A phenylalanine sits on one of the target's helices, its aromatic ring touched by both helices of a 65-residue minibinder. Around it lie mostly nonpolar side chains, with charged ones toward the edges. The target is zinc finger CCCH domain-containing protein 7B-like, from Euteleosteomorpha, and the sequence may represent a single domain.

Target sequence: MDPARQKRQEEITKALTFIQSSLAYPEPDGYQDFLTKLVCNLLDEGNAFFRDEDWEQAVRQFSEALNVSSYAEAEEIQIPEVLLESLYVNRAAAHHSKGEYERGVKDCDQALTVCKESRRALFRKALCLKELQKYKEAYNCTTDCLLINRLDQQVNELAQELAVHLKLKNRKPYVASKVG

Starting binder: MSREERVLRVLYKIVKSIAKKLKKLMDEYENSGDGDPNSPEYIEIKGQYEEAQEIVERLEELIKQ

Modelled complex:
């Protein structure tokens, strides 16, 4: 075994043993509550960076939270779906702010896997798709949003904007018809 | 990023969070009017804090690699 890999394995084992024995791990439900709270804290840190317009650090914190969530799922520990949805949608928003629209769409799709009727994911996906000039796909996302809440003002405004793009893109030159 | 590198970063965040909680407990104990620095409870909390800091430092070194 590579000595560097063996060193990493040793430090991983030490950290795991310490975590399981720590007095600062006070919750009676144990490991699940600890990992869930850590995910919440990382989400809060990512949101703080996002509010400060530090998109790169926001992406990093949301990514770290998703890494913790993946670790938990591999250990058969369920992280609440609401947190997973928020992490994916918020990372998508940060990717969108960085101009990384395809990565934003991918994260929105992950959020929709976790929460099929996520208004937040559908709206963010529509915004990313608009920037990719995929106006029909973006419009379809807005119609899916409106099935959830027809009175959603933000979604209706976006749908209206996209409809203008679709009419301009799909408009055929008018050809005068022959008269009699 | 490899699975091992992701695990390292996760554990770093977890141990660092535990260290912060232990430091808070030590501060509360040290600031209480009834605190005994030789109490078994305080000694154990302080020992765990020092161990957590050592683990954080080693994980940080590995992450920088």
């Amino acid at each position: 075994m590579d000595p560097a890999r063996q060193k990493r394995q040793e430090e991983i084992t030490k950290a795991l043993t310490f975590i399981q024995s720590s007095l600062a791990y006070p919750e009676p439900d144990g490991y699940q509550d600890f990992l869930t709270k850590l995910v919440c804290n990382l989400l809060d840190e990512g949101n703080a960076f996002f509010r400060d317009e530090d998109w790169e650090q926001a992406v990093r914190q949301f990514s770290e939270a998703l890494n913790v969530s993946s670790y938990a799922e591999a250990e058969e520990i369920q992280i609440p779906e609401v947190l997973l949805e928020s992490l994916y949608v918020n990372r998508a928003a940060a990717h969108h702010s960085k101009g990384e629209y395809e990565r934003g769409v991918k994260d929105c799709d992950q959020a929709l896997t976790v929460c099929k009727e996520s208004r937040r994911a559908l709206f963010r996906k529509a915004l990313c798709l608009k920037e990719l000039q995929k106006y029909k796909e973006a419009y379809n996302c807005t119609t899916d949003c409106l099935l959830i809440n027809r009175l959603d003002q933000q979604v209706n405004e976006l749908a209206q904007e996209l409809a203008v793009h679709l009419k301009l893109k799909n408009r055929k030159p008018y050809v005068a018809s022959k008269v009699g | 990023m490899s699975r091992e590198e992701r695990v390292l970063r996760v554990l770093y965040k977890i141990v660092k969070s535990i260290a912060k909680k232990l430091k808070k407990l030590m501060d509360e104990y040290e600031n209480s009017g009834d605190g005994d620095p030789n109490s078994p409870e305080y000694i154990e909390i302080k020992g765990q804090y020092e161990e957590a800091q050592e683990i954080v430092e080693r994980l940080e070194e590995l992450i920088k690699q």

Every structure and effect described here is computed rather than measured, with each outcome resting on how a predicted interface is rated. Each variant changes the working design, meaning the best binder so far.

## Positions 9 and 58

Q: The binder's Arg9 only grazes target Glu64, while its Arg58 forms a salt bridge with target Glu11, close to the like charge of Lys14. What does R9K + R58N do?

A: Predicted stability is about the same, and the starting binder remains the working design. Lys9 makes no lasting contact, Asn58 hydrogen-bonds to Glu11, and binder Lys13 leaves target Leu42. Relief from repulsion by Lys14 may offset the lost salt bridge.

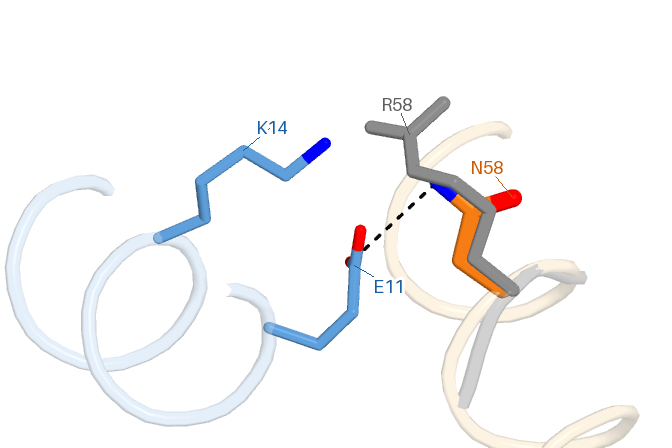
R58N beside target Glu11 and Lys14, with the old binder laid onto the new pose; close-ups show the old side chain gray, the new one orange and target residues blue. Only one of the repeated predictions is pictured each time, with dashes for its possible hydrogen bonds; only those that persist from model to model count as bonds in the text.

## Positions 14 and 22

Q: On the binder's first helix, Ile14 rests against target Ile19 and Phe34, and Leu22 brushes target Phe18 and Ser22. How does I14V + L22H fare?

A: The pair is predicted to destabilize the complex, and no reliable pose emerges. Valine may be too short to fill the nonpolar patch, or histidine may fit poorly, but their effects cannot be separated.

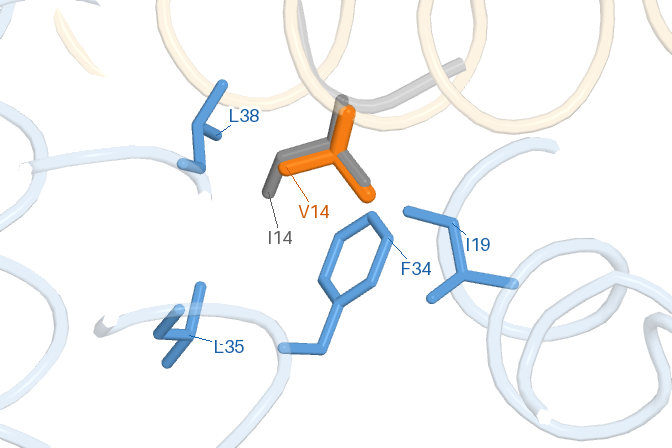
I14V laid onto the earlier pose, with target Ile19, Phe34, Leu35 and Leu38.

## Positions 14 and 18

Q: I14W + I18M replaces the same Ile14 along with binder Ile18, which touches target Phe18, Ile19 and Ser22. What happens when both stay hydrophobic but change shape?

A: Destabilization is predicted, with a pose too uncertain to read contacts from. Tryptophan could crowd the interface, and flexible methionine could pack less snugly than isoleucine. Either or both may be responsible.

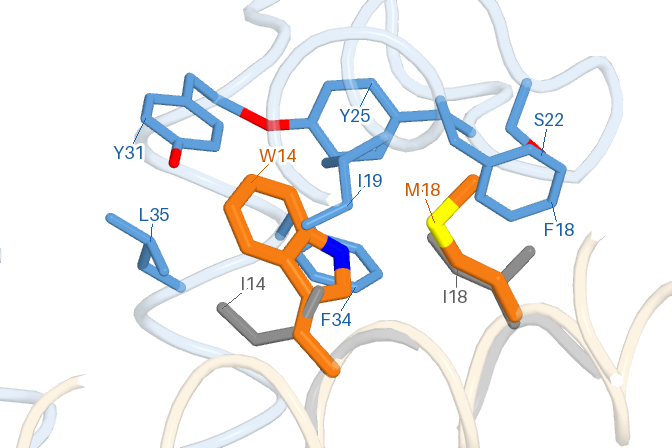
I14W + I18M laid onto the earlier pose, near target Phe18, Ile19, Ser22 and Phe34.

## Position 10

Q: Binder Val10 nestles among target Asn67, Val68 and Tyr71. What follows from V10N, which puts an amide there?

A: This change is predicted to destabilize the complex, and the binder's placement becomes uncertain. Asparagine is close to valine in size, so the likely cost is burying a polar group against Val68 and Tyr71 without suitable hydrogen bonds.

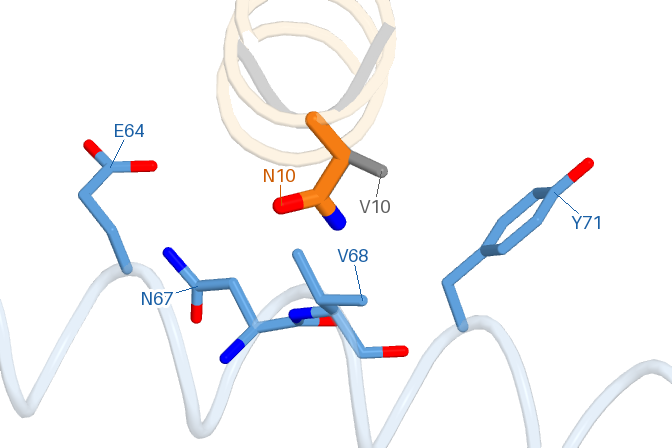
V10N laid onto the earlier pose, among target Glu64, Asn67, Val68 and Tyr71.

## Positions 48 and 58

Q: On the binder's second helix, Gln48 scarcely reaches target Phe18 and Ser22, and Arg58 pairs with target Glu11. What should we expect from Q48R + R58N?

A: Together they are predicted to stabilize the complex, and both enter the working design. Arg48 hydrogen-bonds to Ser22 and lies against target Tyr25, Asn58 hydrogen-bonds to Glu11, and binder Ile14 gains target Tyr71. Arginine's reach and flat, hydrogen-donating tip plausibly suit a hydroxyl beside an aromatic ring, although neither change is tested alone.

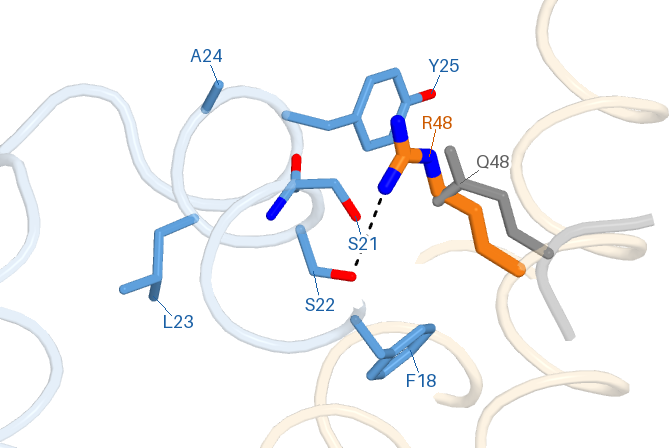
Q48R with target Phe18 and the stretch from Ser21 to Tyr25.

## Position 17

Q: Binder Ser17 makes only glancing contact with target Phe34 and Leu38. What comes of removing its hydroxyl with S17A?

A: The prediction is a stabilized complex, so Ala17 is carried forward. It settles against both Phe34 and Leu38, although binder Ile14 loses Phe34. A methyl group probably suits these nonpolar neighbours better, and alanine's preference for helices may help.

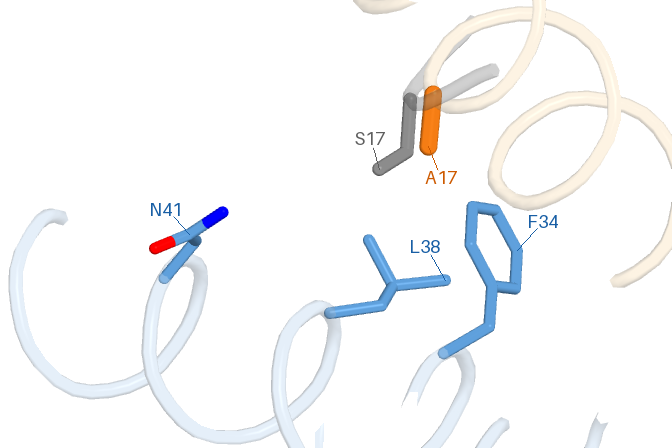
S17A facing target Phe34, Leu38 and Asn41.

## Position 21

Q: One turn along, binder Lys21 also leans on target Phe34. How does the complex respond to the nonpolar side chain of K21I?

A: It is predicted to be strongly destabilized. Ile21 has no consistent contact with the target. Lysine's long hydrocarbon stem can lie against a ring, and the shorter, branched isoleucine apparently lacks the reach.

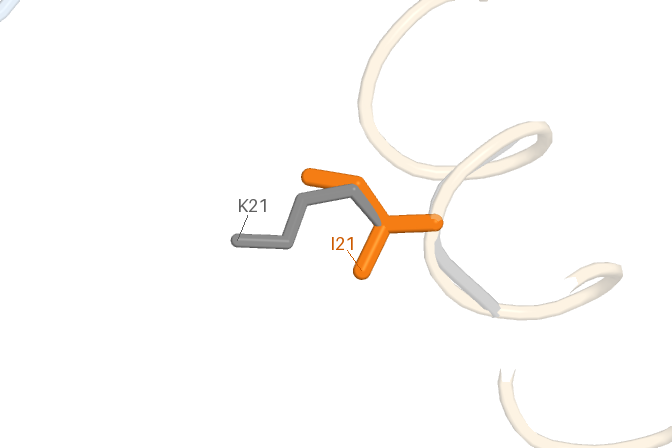
K21I, with the old binder laid onto the new pose and no target residue near enough to draw.

## Position 59

Q: Leu59, on the binder's second helix, touches target Glu11. What does L59Y bring?

A: Tyrosine here is predicted to destabilize the complex. It finds no steady partner, and although binder Glu5 gains a salt bridge to target Arg8, binder Leu62 and Arg6 lose target Arg8 and Asn67, respectively. These scattered differences suggest that accommodating the ring disturbs this end of the interface.

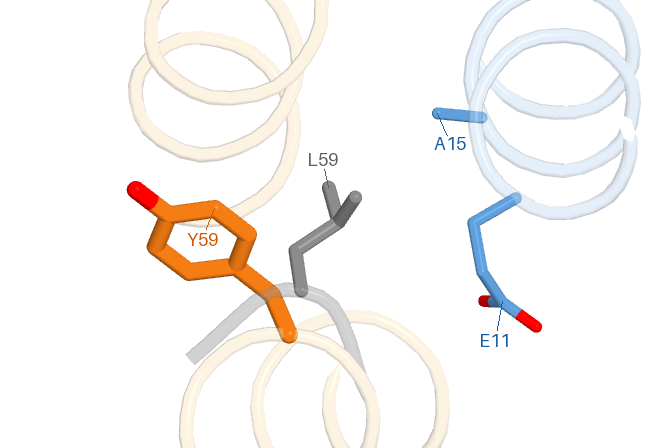
L59Y near target Glu11 and Ala15.

## Positions 6 and 55

Q: Binder Arg6 lies against target Asn67, and binder Ile55 covers target Ala15 and Phe18. Where does R6Y + I55M lead?

A: It leads to a large predicted destabilization, without a trustworthy pose. Methionine may lose isoleucine's compact fit beside Phe18, or tyrosine may sit badly near Asn67. This variant cannot tell us which.

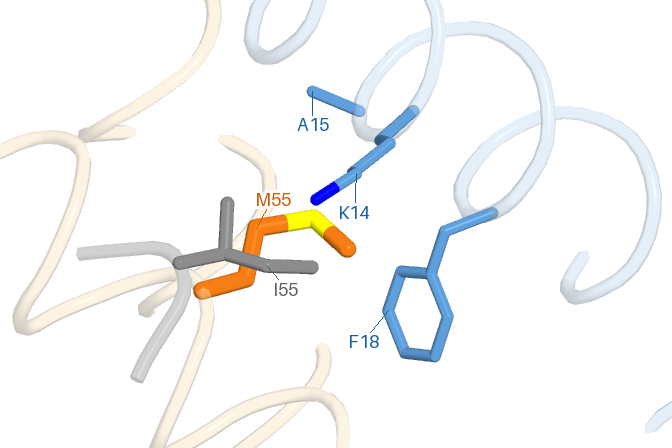
I55M beside target Lys14, Ala15 and Phe18.

## Position 10 again

Q: V10P places a small nonpolar ring where the binder's valine meets target Asn67, Val68 and Tyr71. What is the effect?

A: Proline is predicted to destabilize the complex severely. The binder shifts, Pro10 keeps only Val68, and binder Lys13, Ile14 and Ala17 all lose contacts. Lacking a backbone amide hydrogen, proline probably distorts the helix. Taken with V10N, this suggests that the position needs both nonpolar packing and a regular helical backbone.

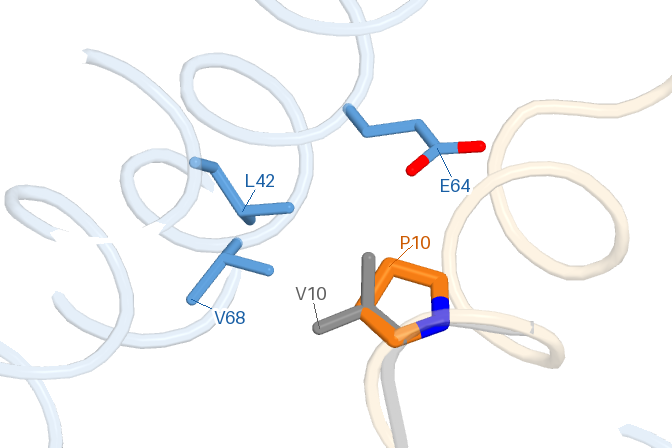
V10P with target Leu42, Glu64 and Val68, the old binder laid onto the new pose.

## Position 52

Q: Ala52, on the binder's second helix, sits against target Phe18. What happens when A52M lengthens it?

A: A sharp destabilization is predicted, and the binder cannot be placed with confidence. Alanine probably already fills the space beside the ring, leaving methionine nowhere to go.

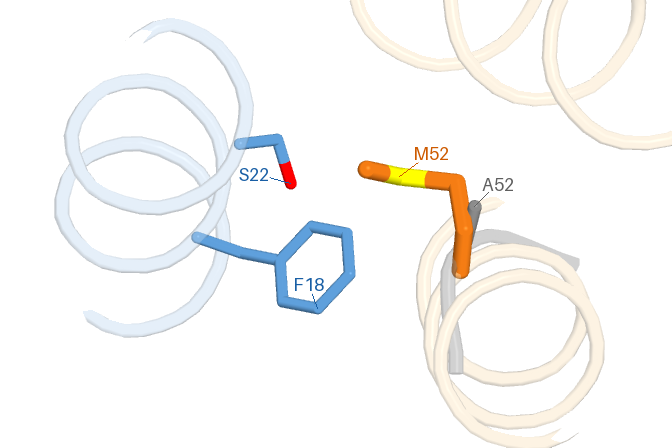
A52M next to target Phe18 and Ser22.

## Position 13

Q: In the working design, Lys13 touches target Leu42 and forms a salt bridge with target Glu64. How does K13L turn out?

A: It is predicted to stabilize the complex greatly and joins the working design. Leu13 rests against Glu64, binder Arg9 takes over the salt bridge, and binder Arg48 gains a hydrogen bond to the backbone of target Ser21. Leucine favors helices and is easier to bury than lysine, so it may improve the fit while Glu64 still has a charged partner.

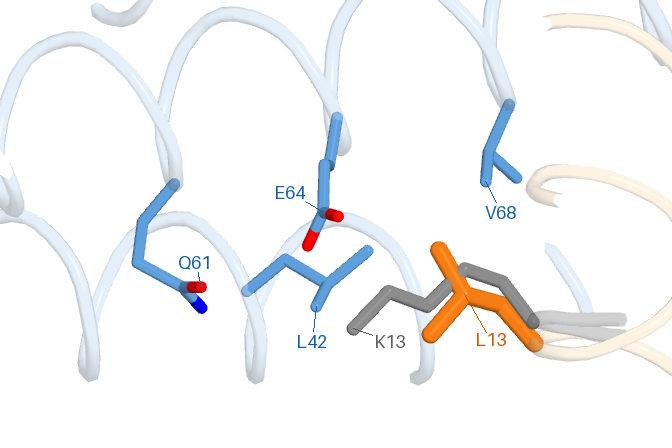
K13L among target Leu42, Gln61, Glu64 and Val68.

## Position 58

Q: Binder Asn58 both touches and hydrogen-bonds to target Glu11. What difference does the extra methylene of N58Q make?

A: The longer amide is predicted to destabilize the complex. Gln58 still touches Glu11, but its hydrogen bond moves to target Lys7. A polar link to Glu11, which arginine and asparagine both supply, may be what matters here.

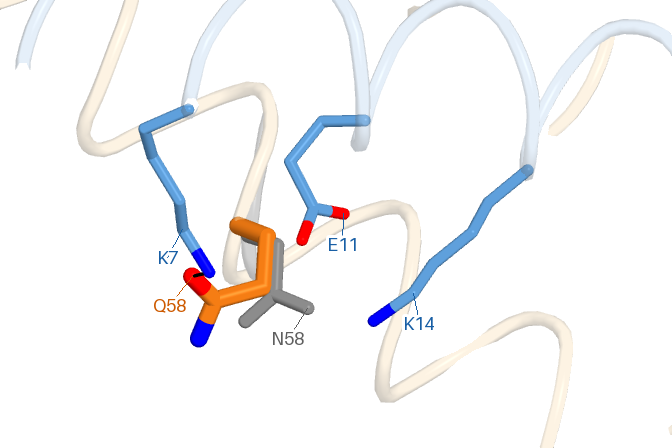
N58Q with target Lys7, Glu11 and Lys14.

## Position 21 again

Q: Binder Lys21 now hydrogen-bonds to the backbone of target Leu23 and Tyr25 while lying against Phe34. What about K21R?

A: Predicted stability is essentially unchanged, and lysine stays. Arg21 keeps Phe34 and the bond to Tyr25, though not the bond to Leu23. Given the isoleucine result, the position seems to need a long side chain ending in a hydrogen-bond donor.

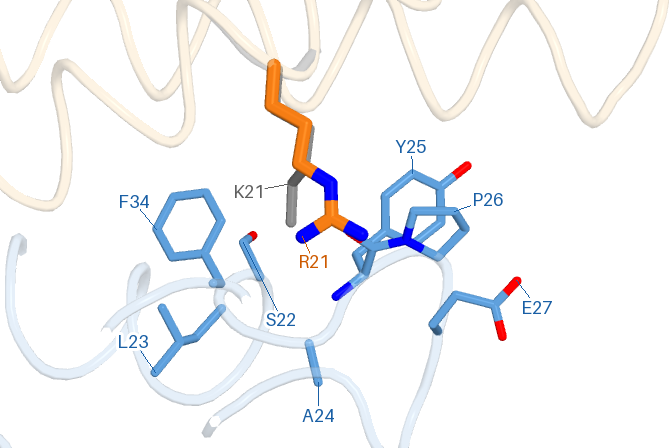
K21R alongside target Phe34 and the stretch from Ser22 to Glu27.

## Position 18

Q: Binder Ile18 now contacts target Phe18, Ile19, Ser22, Leu23 and Phe34. What does I18K do?

A: Lysine is predicted to destabilize the complex heavily. It loses Ile19 and Leu23, while binder Leu25 and Ile45 come away from Pro26 and Tyr25, respectively, in the target's loop. Burying a charge in this largely hydrophobic patch is the likely penalty.

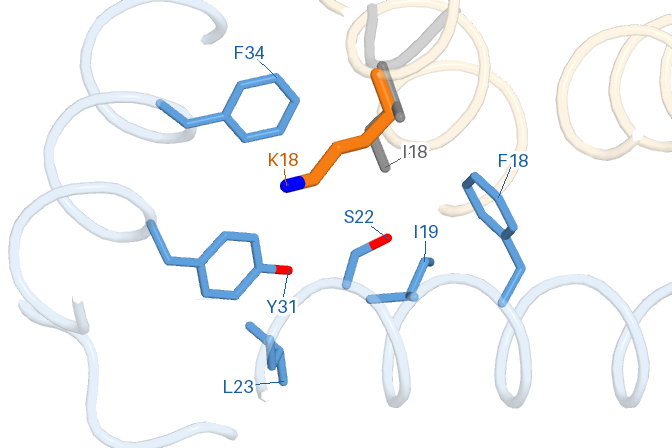
I18K amid target Phe18, Ile19, Ser22, Leu23 and Phe34.

## Positions 18 and 25

Q: I18K + L25M combines that lysine with a change at binder Leu25, which rests on target Pro26. How does the pair compare with the working design?

A: Strong destabilization is again predicted, and neither change is kept. Lys18 retains only Phe18 and Phe34, and Met25 makes no persistent contact. Binder Lys21 also loses Phe34, and binder Arg48 its bond to Ser22. Lysine alone carries a large penalty, and methionine evidently does not rescue it.

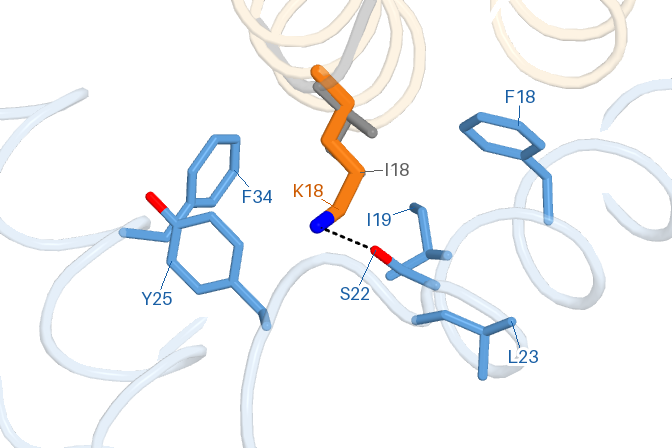
I18K in the paired variant, near target Phe18, Ile19, Tyr25 and Phe34.

## What the target wants

The best design carries K13L + S17A + Q48R + R58N. It is predicted to form a far more stable complex than the starting binder, with a confidently modelled interface.

Final binder: MSREERVLRVLYLIVKAIAKKLKKLMDEYENSGDGDPNSPEYIEIKGRYEEAQEIVENLEELIKQ

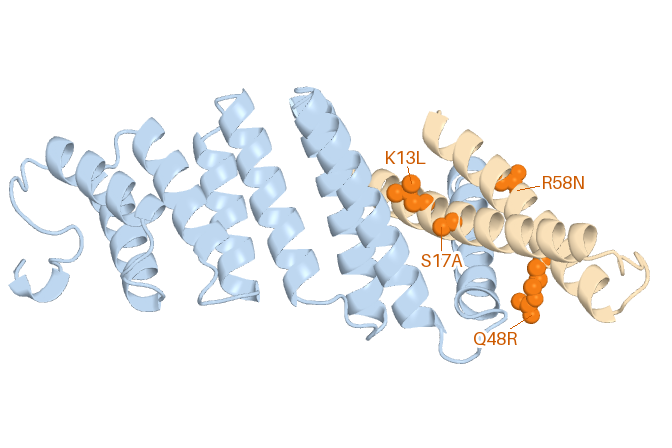
The whole final complex, with the target pale blue, the binder pale orange and side chains that differ from the start as orange spheres.

The predictions favor a nonpolar stripe on the binder's first helix. Val10 meets target Val68 and Tyr71, while Leu11, Ile14, Val15 and Ile18 cover the surface around target Ile19. Alanine suits position 17, against target Phe34 and Leu38, and leucine suits position 13, with Arg9 pairing with target Glu64. From the second helix, small Ala52 and branched Ile55 flank target Phe18.

At the edges, the predictions favor polar side chains of suitable reach: lysine or arginine at 21 for the target's backbone at Tyr25, and Arg48 together with Asn58 for target Ser22 and Glu11, respectively. They disfavor asparagine or proline at 10, a buried lysine at 18, isoleucine at 21, glutamine at 58, and added bulk at 52 or 59. The paired replacements involving Ile14 and Ile55 also fare poorly, so those isoleucines are the safer choice.